Student: The target is a thioredoxin fold domain-containing protein from Haloferacales.

Target sequence: MTVRLLDFYADWCGPCKTQDPILEEVKEAFGDAFELQKVNVDEEQDVANQYQVRSLPTLIVENDDGVVDRFVGVTQKGDIEAALTEAGA

Starting minibinder: NKEKIKKIEEIAKKAYEIREQGLDIKKLKELGKELYNIAIKTGNEKLVKILKFRLRMFDAADPDDPEEREQYFSMFMHSYKQLKKELENQ

The two are predicted to dock like this:
């Protein structure tokens, strides 16, 4: 089971900067159990469109079966880690 | 490009006025369309693609959420600054 966390952000998004250190803590705790994919919506509009991202920051947790969870706005470590565990990380 | 720069500065002034009046996202989107139309004339296809995507984000806006309204204002101002820089460099 491949688990990915997609972090949708942009340079003009102040709250996205608050999300960054939280994601670093999650990555430290889970290691290689999931892939962190950072998506700059100004550079990868097609990916943002594919996932129907409407607001930033947006976190999407997915596995081989599809999207497991979606979070809009700054999301705390506990919620992210719960979603990663649910996805199979 | 001095004429286009003056035009987008007038557009930015209107955006600040909209912000002071409660930040009507529909009005801000119309100003975003004006920036996009000017961006087309620059021939910078990367900038045009970015501004087109940002206009699509306005369609998803929730006008009753103050934090989301401010995020859209920040997005608009980023478009303005990028377009102004492009016009100054041409």
């Amino acid at each position: 089971m491949t688990v990915r966390l997609l972090d949708f952000y942009a340079d003009w998004c102040g709250p996205c900067k608050t999300q960054d250190p939280i994601l670093e803590e999650v990555k430290e705790a889970f290691g290689d159990a999931f892939e962190l994919q950072k998506v700059n919506v100004d550079e990868e509009q097609d990916v943002a469109n594919q996932y129907q991202v409407r607001s930033l920051p947006t976190l999407i947790v997915e596995n081989d079966d599809g999207v497991v969870d979606r979070f809009v706005g700054v999301t705390q470590k506990g919620d992210i880690e719960a979603a990663l565990t649910e996805a199979g990380a | 490009n001095k004429e286009k720069i003056k035009k987008i500065e007038e557009i930015a002034k209107k955006a600040y006025e909209i912000r002071e009046q409660g930040l009507d996202i529909k009005k801000l989107k119309e100003l975003g369309k004006e920036l996009y139309n000017i961006a087309i004339k620059t021939g910078n296809e990367k900038l045009v693609k970015i501004l087109k995507f940002r206009l699509r984000m306005f369609d998803a806006a929730d006008p009753d959420d103050p934090e989301e309204r401010e995020q859209y204002f920040s997005m608009f101002m980023h478009s303005y600054k990028q377009l102004k820089k492009e016009l100054e460099n041409q």

Tutor: The structures and binding effects here are computed predictions that only experiments could confirm.

Student: What does M57L do in the binder's helix 3?

Tutor: Predicted binding is about the same, so the starting design remains our template, the best so far. Leucine, like methionine, rests against target W12 and R54, suggesting that either nonpolar side chain serves.

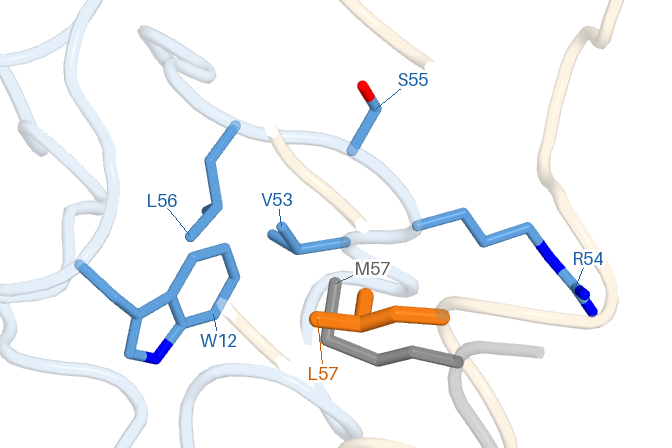
M57L near target W12 and R54, with the old side chain gray, the new one orange and target residues blue. Dashes in these pictures mark polar contacts in a single prediction; some don't hold up in repeat predictions, and the text doesn't count them.

Student: What about K49R in helix 3 with S74T in helix 4?

Tutor: The variant is about level by the score, and neither edit stays. Arginine only grazes target Q45, where lysine packs, while threonine sits more fully against target W12 than serine does.

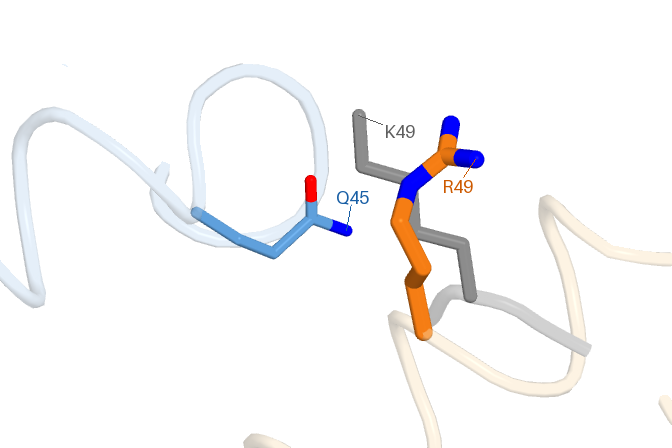
K49R beside target Q45.

Student: And Q71S, in helix 4?

Tutor: Predicted affinity hardly moves, so Q71 stays. Glutamine lies against target W12 and L56 and hydrogen bonds to the latter's backbone. Serine merely brushes target W12 through P15, and binder K49 leaves target Q45, so these contacts seem dispensable.

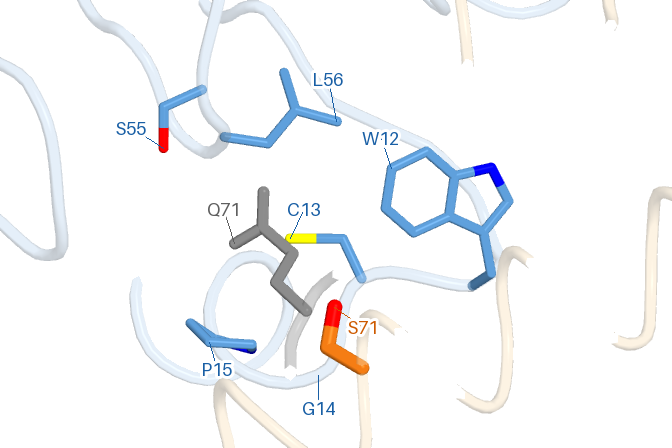
Q71S near target W12 through P15, S55 and L56.

Student: How does neighboring Y72H fare?

Tutor: It roughly ties with the template, which stands. Tyrosine hydrogen bonds to the backbone of target R54, whereas histidine makes no lasting contact. That bond apparently adds little.

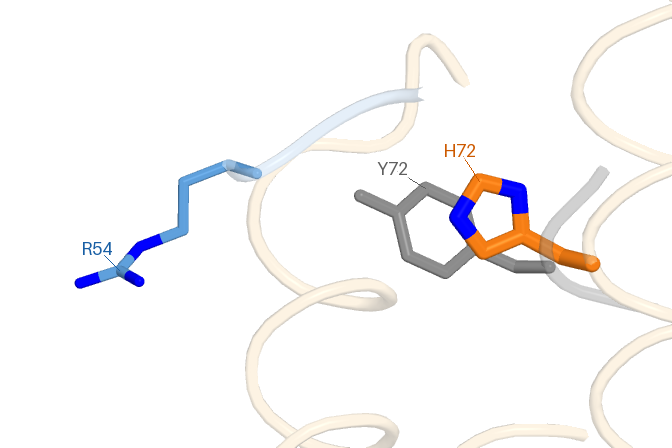
Y72H beside target R54.

Student: Suppose R54V in helix 3 comes with Y72F?

Tutor: That variant is predicted to bind far more weakly and is dropped. It has no reliable placement on the target. Valine cannot make binder R54's salt bridge to target D42, and phenylalanine lacks tyrosine's hydroxyl. Since Y72H is tolerated, I suspect R54V, though it isn't isolated.

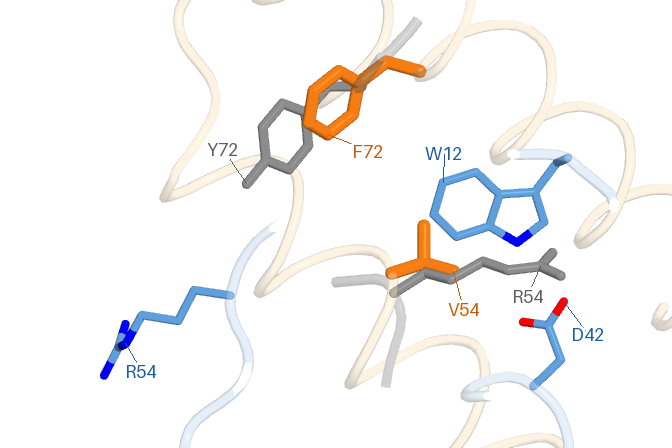
R54V and Y72F with target W12, D42 and R54.

Student: What of E67M with M75W, both in helix 4?

Tutor: The pair is far inferior by the score and is discarded. In the template, E67 skims target P15 and M75 lies against target W12; the variant's docking is uncertain. Tryptophan may be too bulky, but either edit could be responsible.

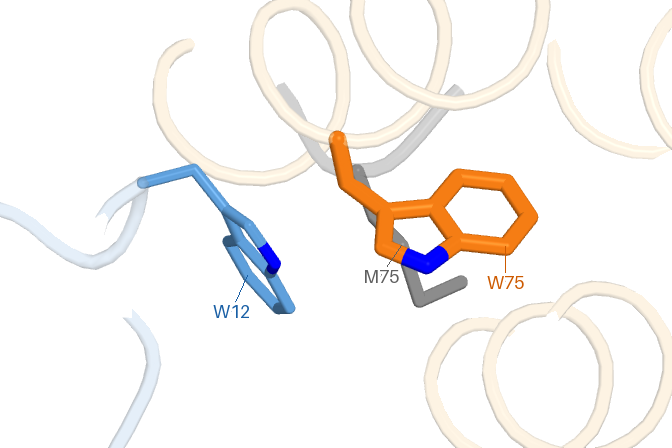
M75W beside target W12.

Student: What happens with K49H?

Tutor: Expected binding is essentially unchanged, so lysine stays. Both side chains lean on target Q45, suggesting that a full positive charge is unnecessary there.

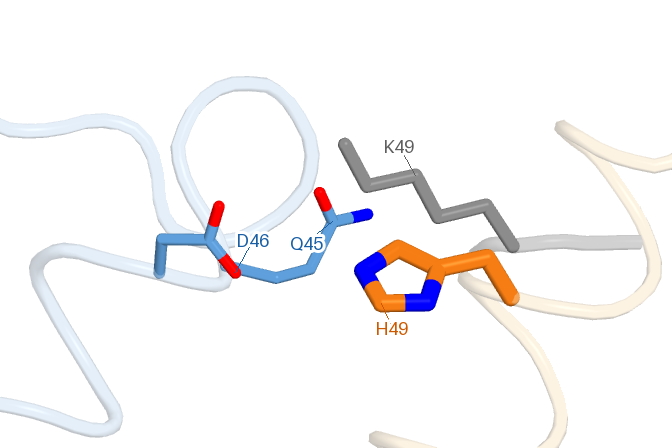
K49H near target Q45 and D46.

Student: And K46Q, earlier in helix 3?

Tutor: It is comparable by the score and isn't kept. Neither residue touches the target consistently, which fits that result.

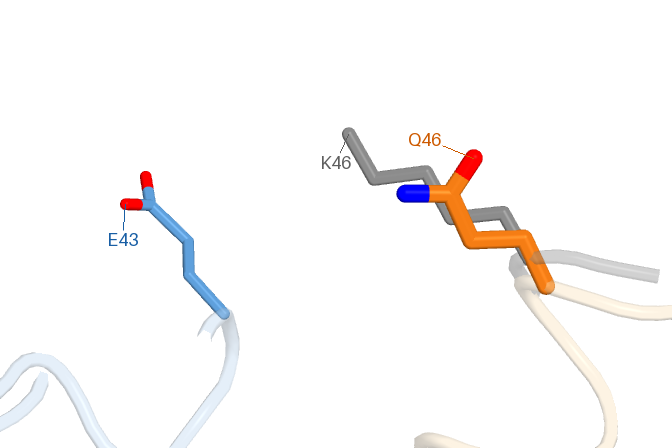
K46Q with target E43.

Student: How about R54H together with M57L?

Tutor: This variant is predicted to bind more tightly and becomes the template. Histidine replaces the salt bridge to target D42 with a hydrogen bond, L57 still meets target W12 and R54, and binder K49 loses target Q45. M57L alone is neutral, which points to R54H, at least alongside leucine. Perhaps a compact, less flexible donor suits that aspartate.

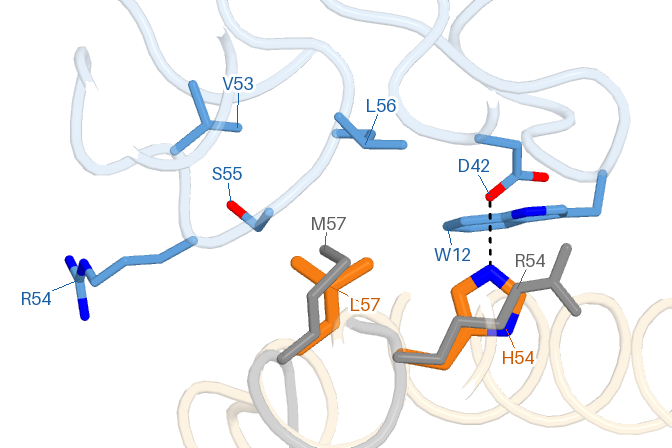
R54H and M57L with target W12, D42 and R54.

Student: What do I50H and A60D do in helix 3?

Tutor: Modelled binding becomes far weaker, so both are rejected. The template's I50 packs against target D42 and its A60 against target R54, but the variant finds no convincing arrangement. Polar groups may be costly to bury here, even beside charged partners, though the edits can't be separated.

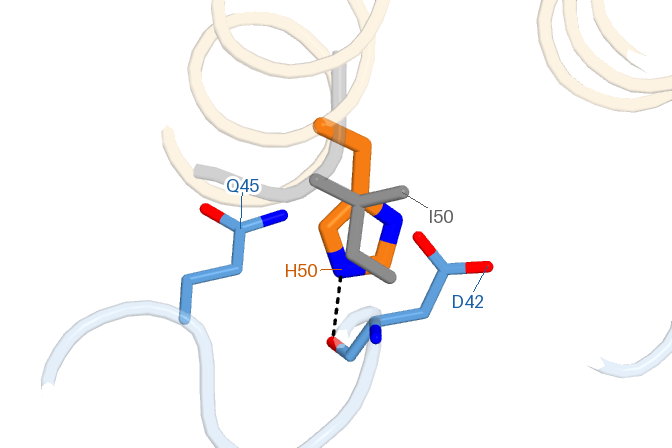
I50H near target D42 and Q45.

Student: And K33E, in helix 2?

Tutor: The charge reversal makes little difference by the score, and K33 remains. Neither side chain engages the target.

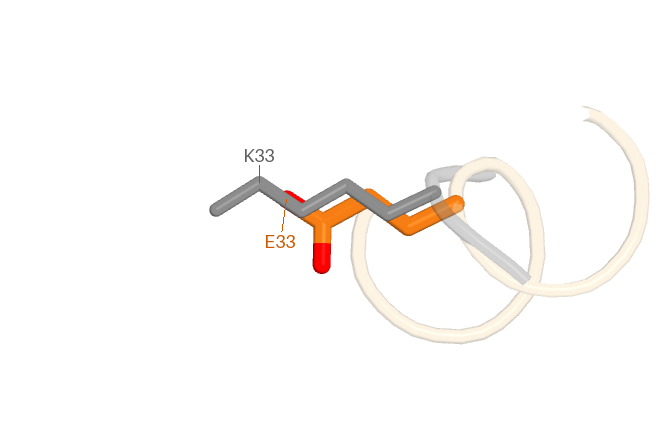
K33E, with no target residue close enough to draw.

Student: What does R56M do in helix 3?

Tutor: It is superior by the score and joins the template. Arginine's hydrogen bond to target N49 gives way to methionine packing against target R54, while binder Q71 loses its backbone bond to target L56. The target arginine's hydrocarbon stem plausibly favors a nonpolar neighbor.

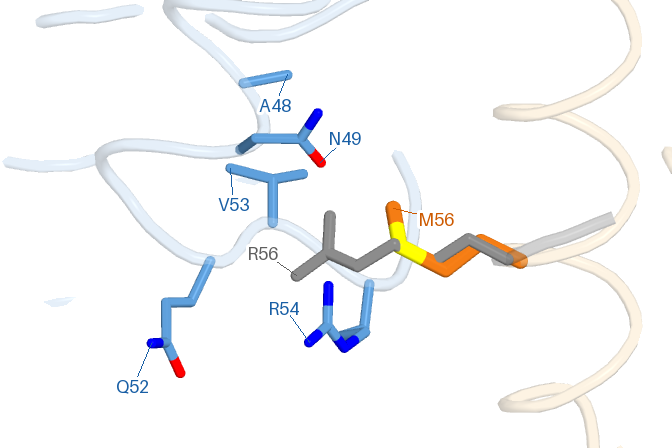
R56M near target N49, V53 and R54.

Student: How does H54M turn out?

Tutor: The variant is expected to bind much more weakly, so histidine stays. No dependable complex emerges. Methionine cannot donate histidine's hydrogen bond to target D42, which, like the valine result, suggests that this carboxylate needs a polar partner.

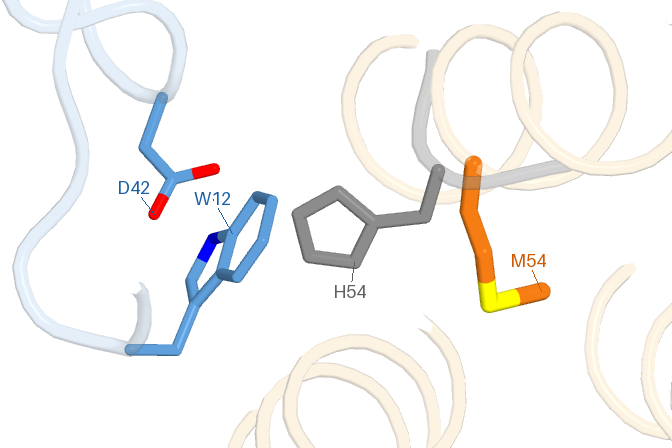
H54M with target W12 and D42.

Student: And F53L next door?

Tutor: By the score it is far inferior, and F53 is retained. Phenylalanine spans target V41, Q45, A48 and N49, whereas leucine reaches only V41. The broad ring seems necessary to cover the target's helix.

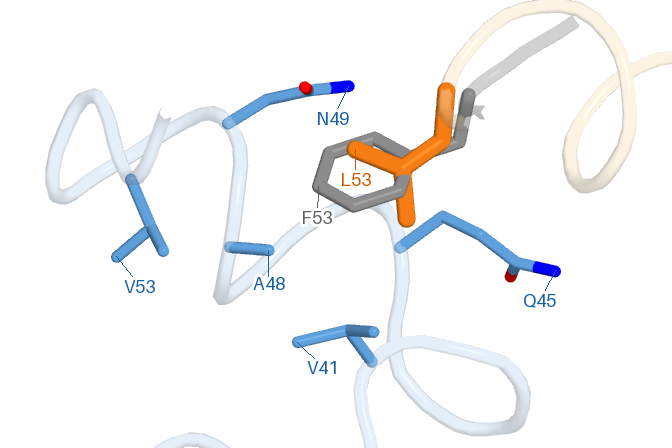
F53L facing target V41, Q45, A48 and N49.

Student: What about G32A in helix 2 with M56L?

Tutor: Predicted binding tightens, and the template takes both. Leucine lies against target R54 as methionine does, and binder position 32 stays out of the interface, so the contacts don't explain the gain. Alanine may steady its helix, or leucine may lose less flexibility on binding.

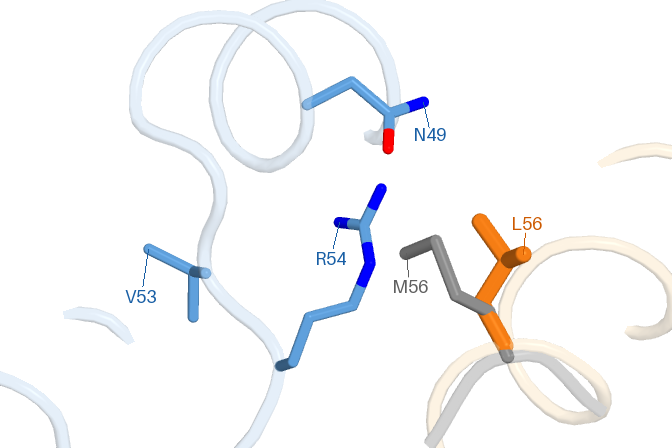
M56L near target N49, V53 and R54.

Student: What follows from M75H?

Tutor: Much weaker binding is predicted, so M75 stays. Methionine nestles against target W12, while the histidine variant cannot be placed with confidence. A rigid, polar ring probably suits that spot poorly.

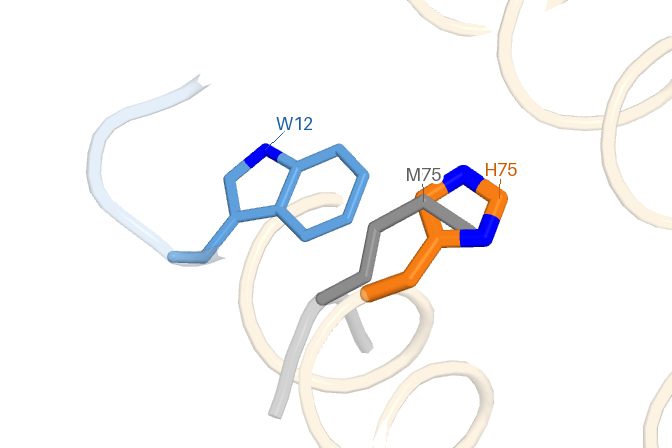
M75H beside target W12.

Student: And Q71M?

Tutor: This variant is superior by the score and becomes the template. Glutamine here contacts only target W12; methionine adds target C13 and P15, and binder H54 now meets W12 too. A flexible, nonpolar chain seems to match this largely hydrophobic patch.

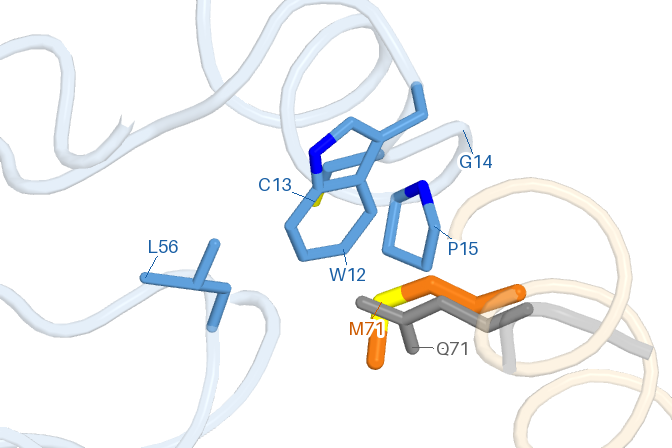
Q71M near target W12, C13 and P15.

Student: How do F53M and H54Y do together?

Tutor: They are far inferior by the score, and neither is kept. Methionine retains only target A48 from phenylalanine's patch. Tyrosine packs against and hydrogen bonds to target W12 and D42, while binder I50 loses D42 and binder K49 regains target Q45. Given F53L, losing phenylalanine is a likely cause, though tyrosine may contribute.

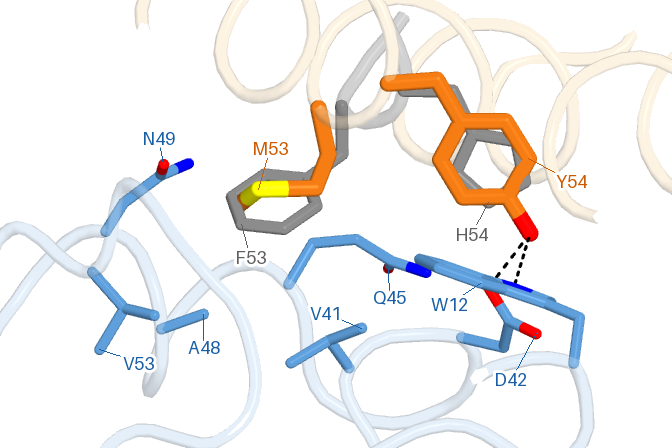
F53M and H54Y with target W12, D42, Q45 and A48.

Student: What about M71I with M75F?

Tutor: Computed binding is far weaker, so the template stands. Both methionines contact target W12, with M71 also reaching target C13 and P15, but the variant has no trustworthy bound position. Branched or rigid replacements may fit poorly, although neither edit is tested alone.

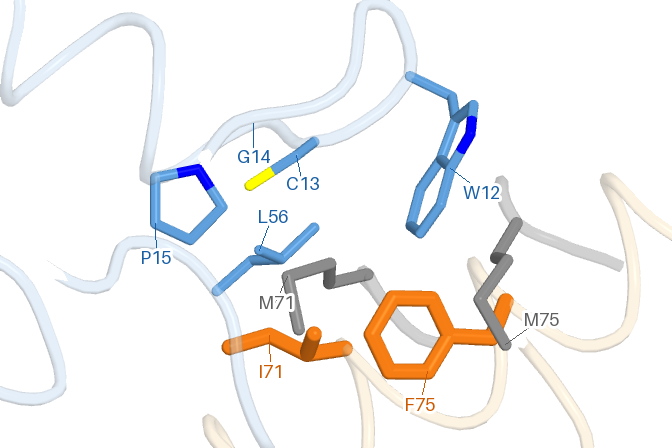
M71I and M75F near target W12, C13 and P15.

Student: Which design is best overall?

Tutor: The one carrying G32A, R54H, R56L, M57L and Q71M, which is predicted to bind far more tightly than the start, with a confidently modelled interface.

Its sequence: NKEKIKKIEEIAKKAYEIREQGLDIKKLKELAKELYNIAIKTGNEKLVKILKFHLLLFDAADPDDPEEREMYFSMFMHSYKQLKKELENQ

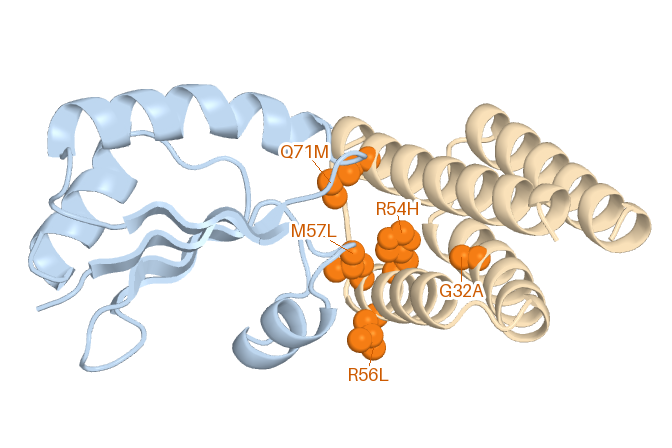
The final complex, with the target pale blue, the binder pale orange and side chains that differ from the start as orange spheres.

Student: So what does this target want from a binder?

Tutor: The predictions favor a mostly nonpolar face on helices 3 and 4, with a polar partner for target D42. Binder F53 supplies a broad ring across target V41, Q45, A48 and N49. Binder H54 hydrogen bonds to target D42, with binder I50 packed alongside. The binder's L56, L57 and A60 give target R54 nonpolar neighbors. Target W12 is surrounded by binder H54, L57, M71, M75 and H78, with flexible methionine favored at 71 and 75.

They disfavor a smaller, nonaromatic residue at 53, a side chain at 54 that cannot donate a hydrogen bond, and histidine at 75. Large aromatics at 75, isoleucine at 71 and polar residues at 50 and 60 also look risky, though that evidence comes only from paired edits.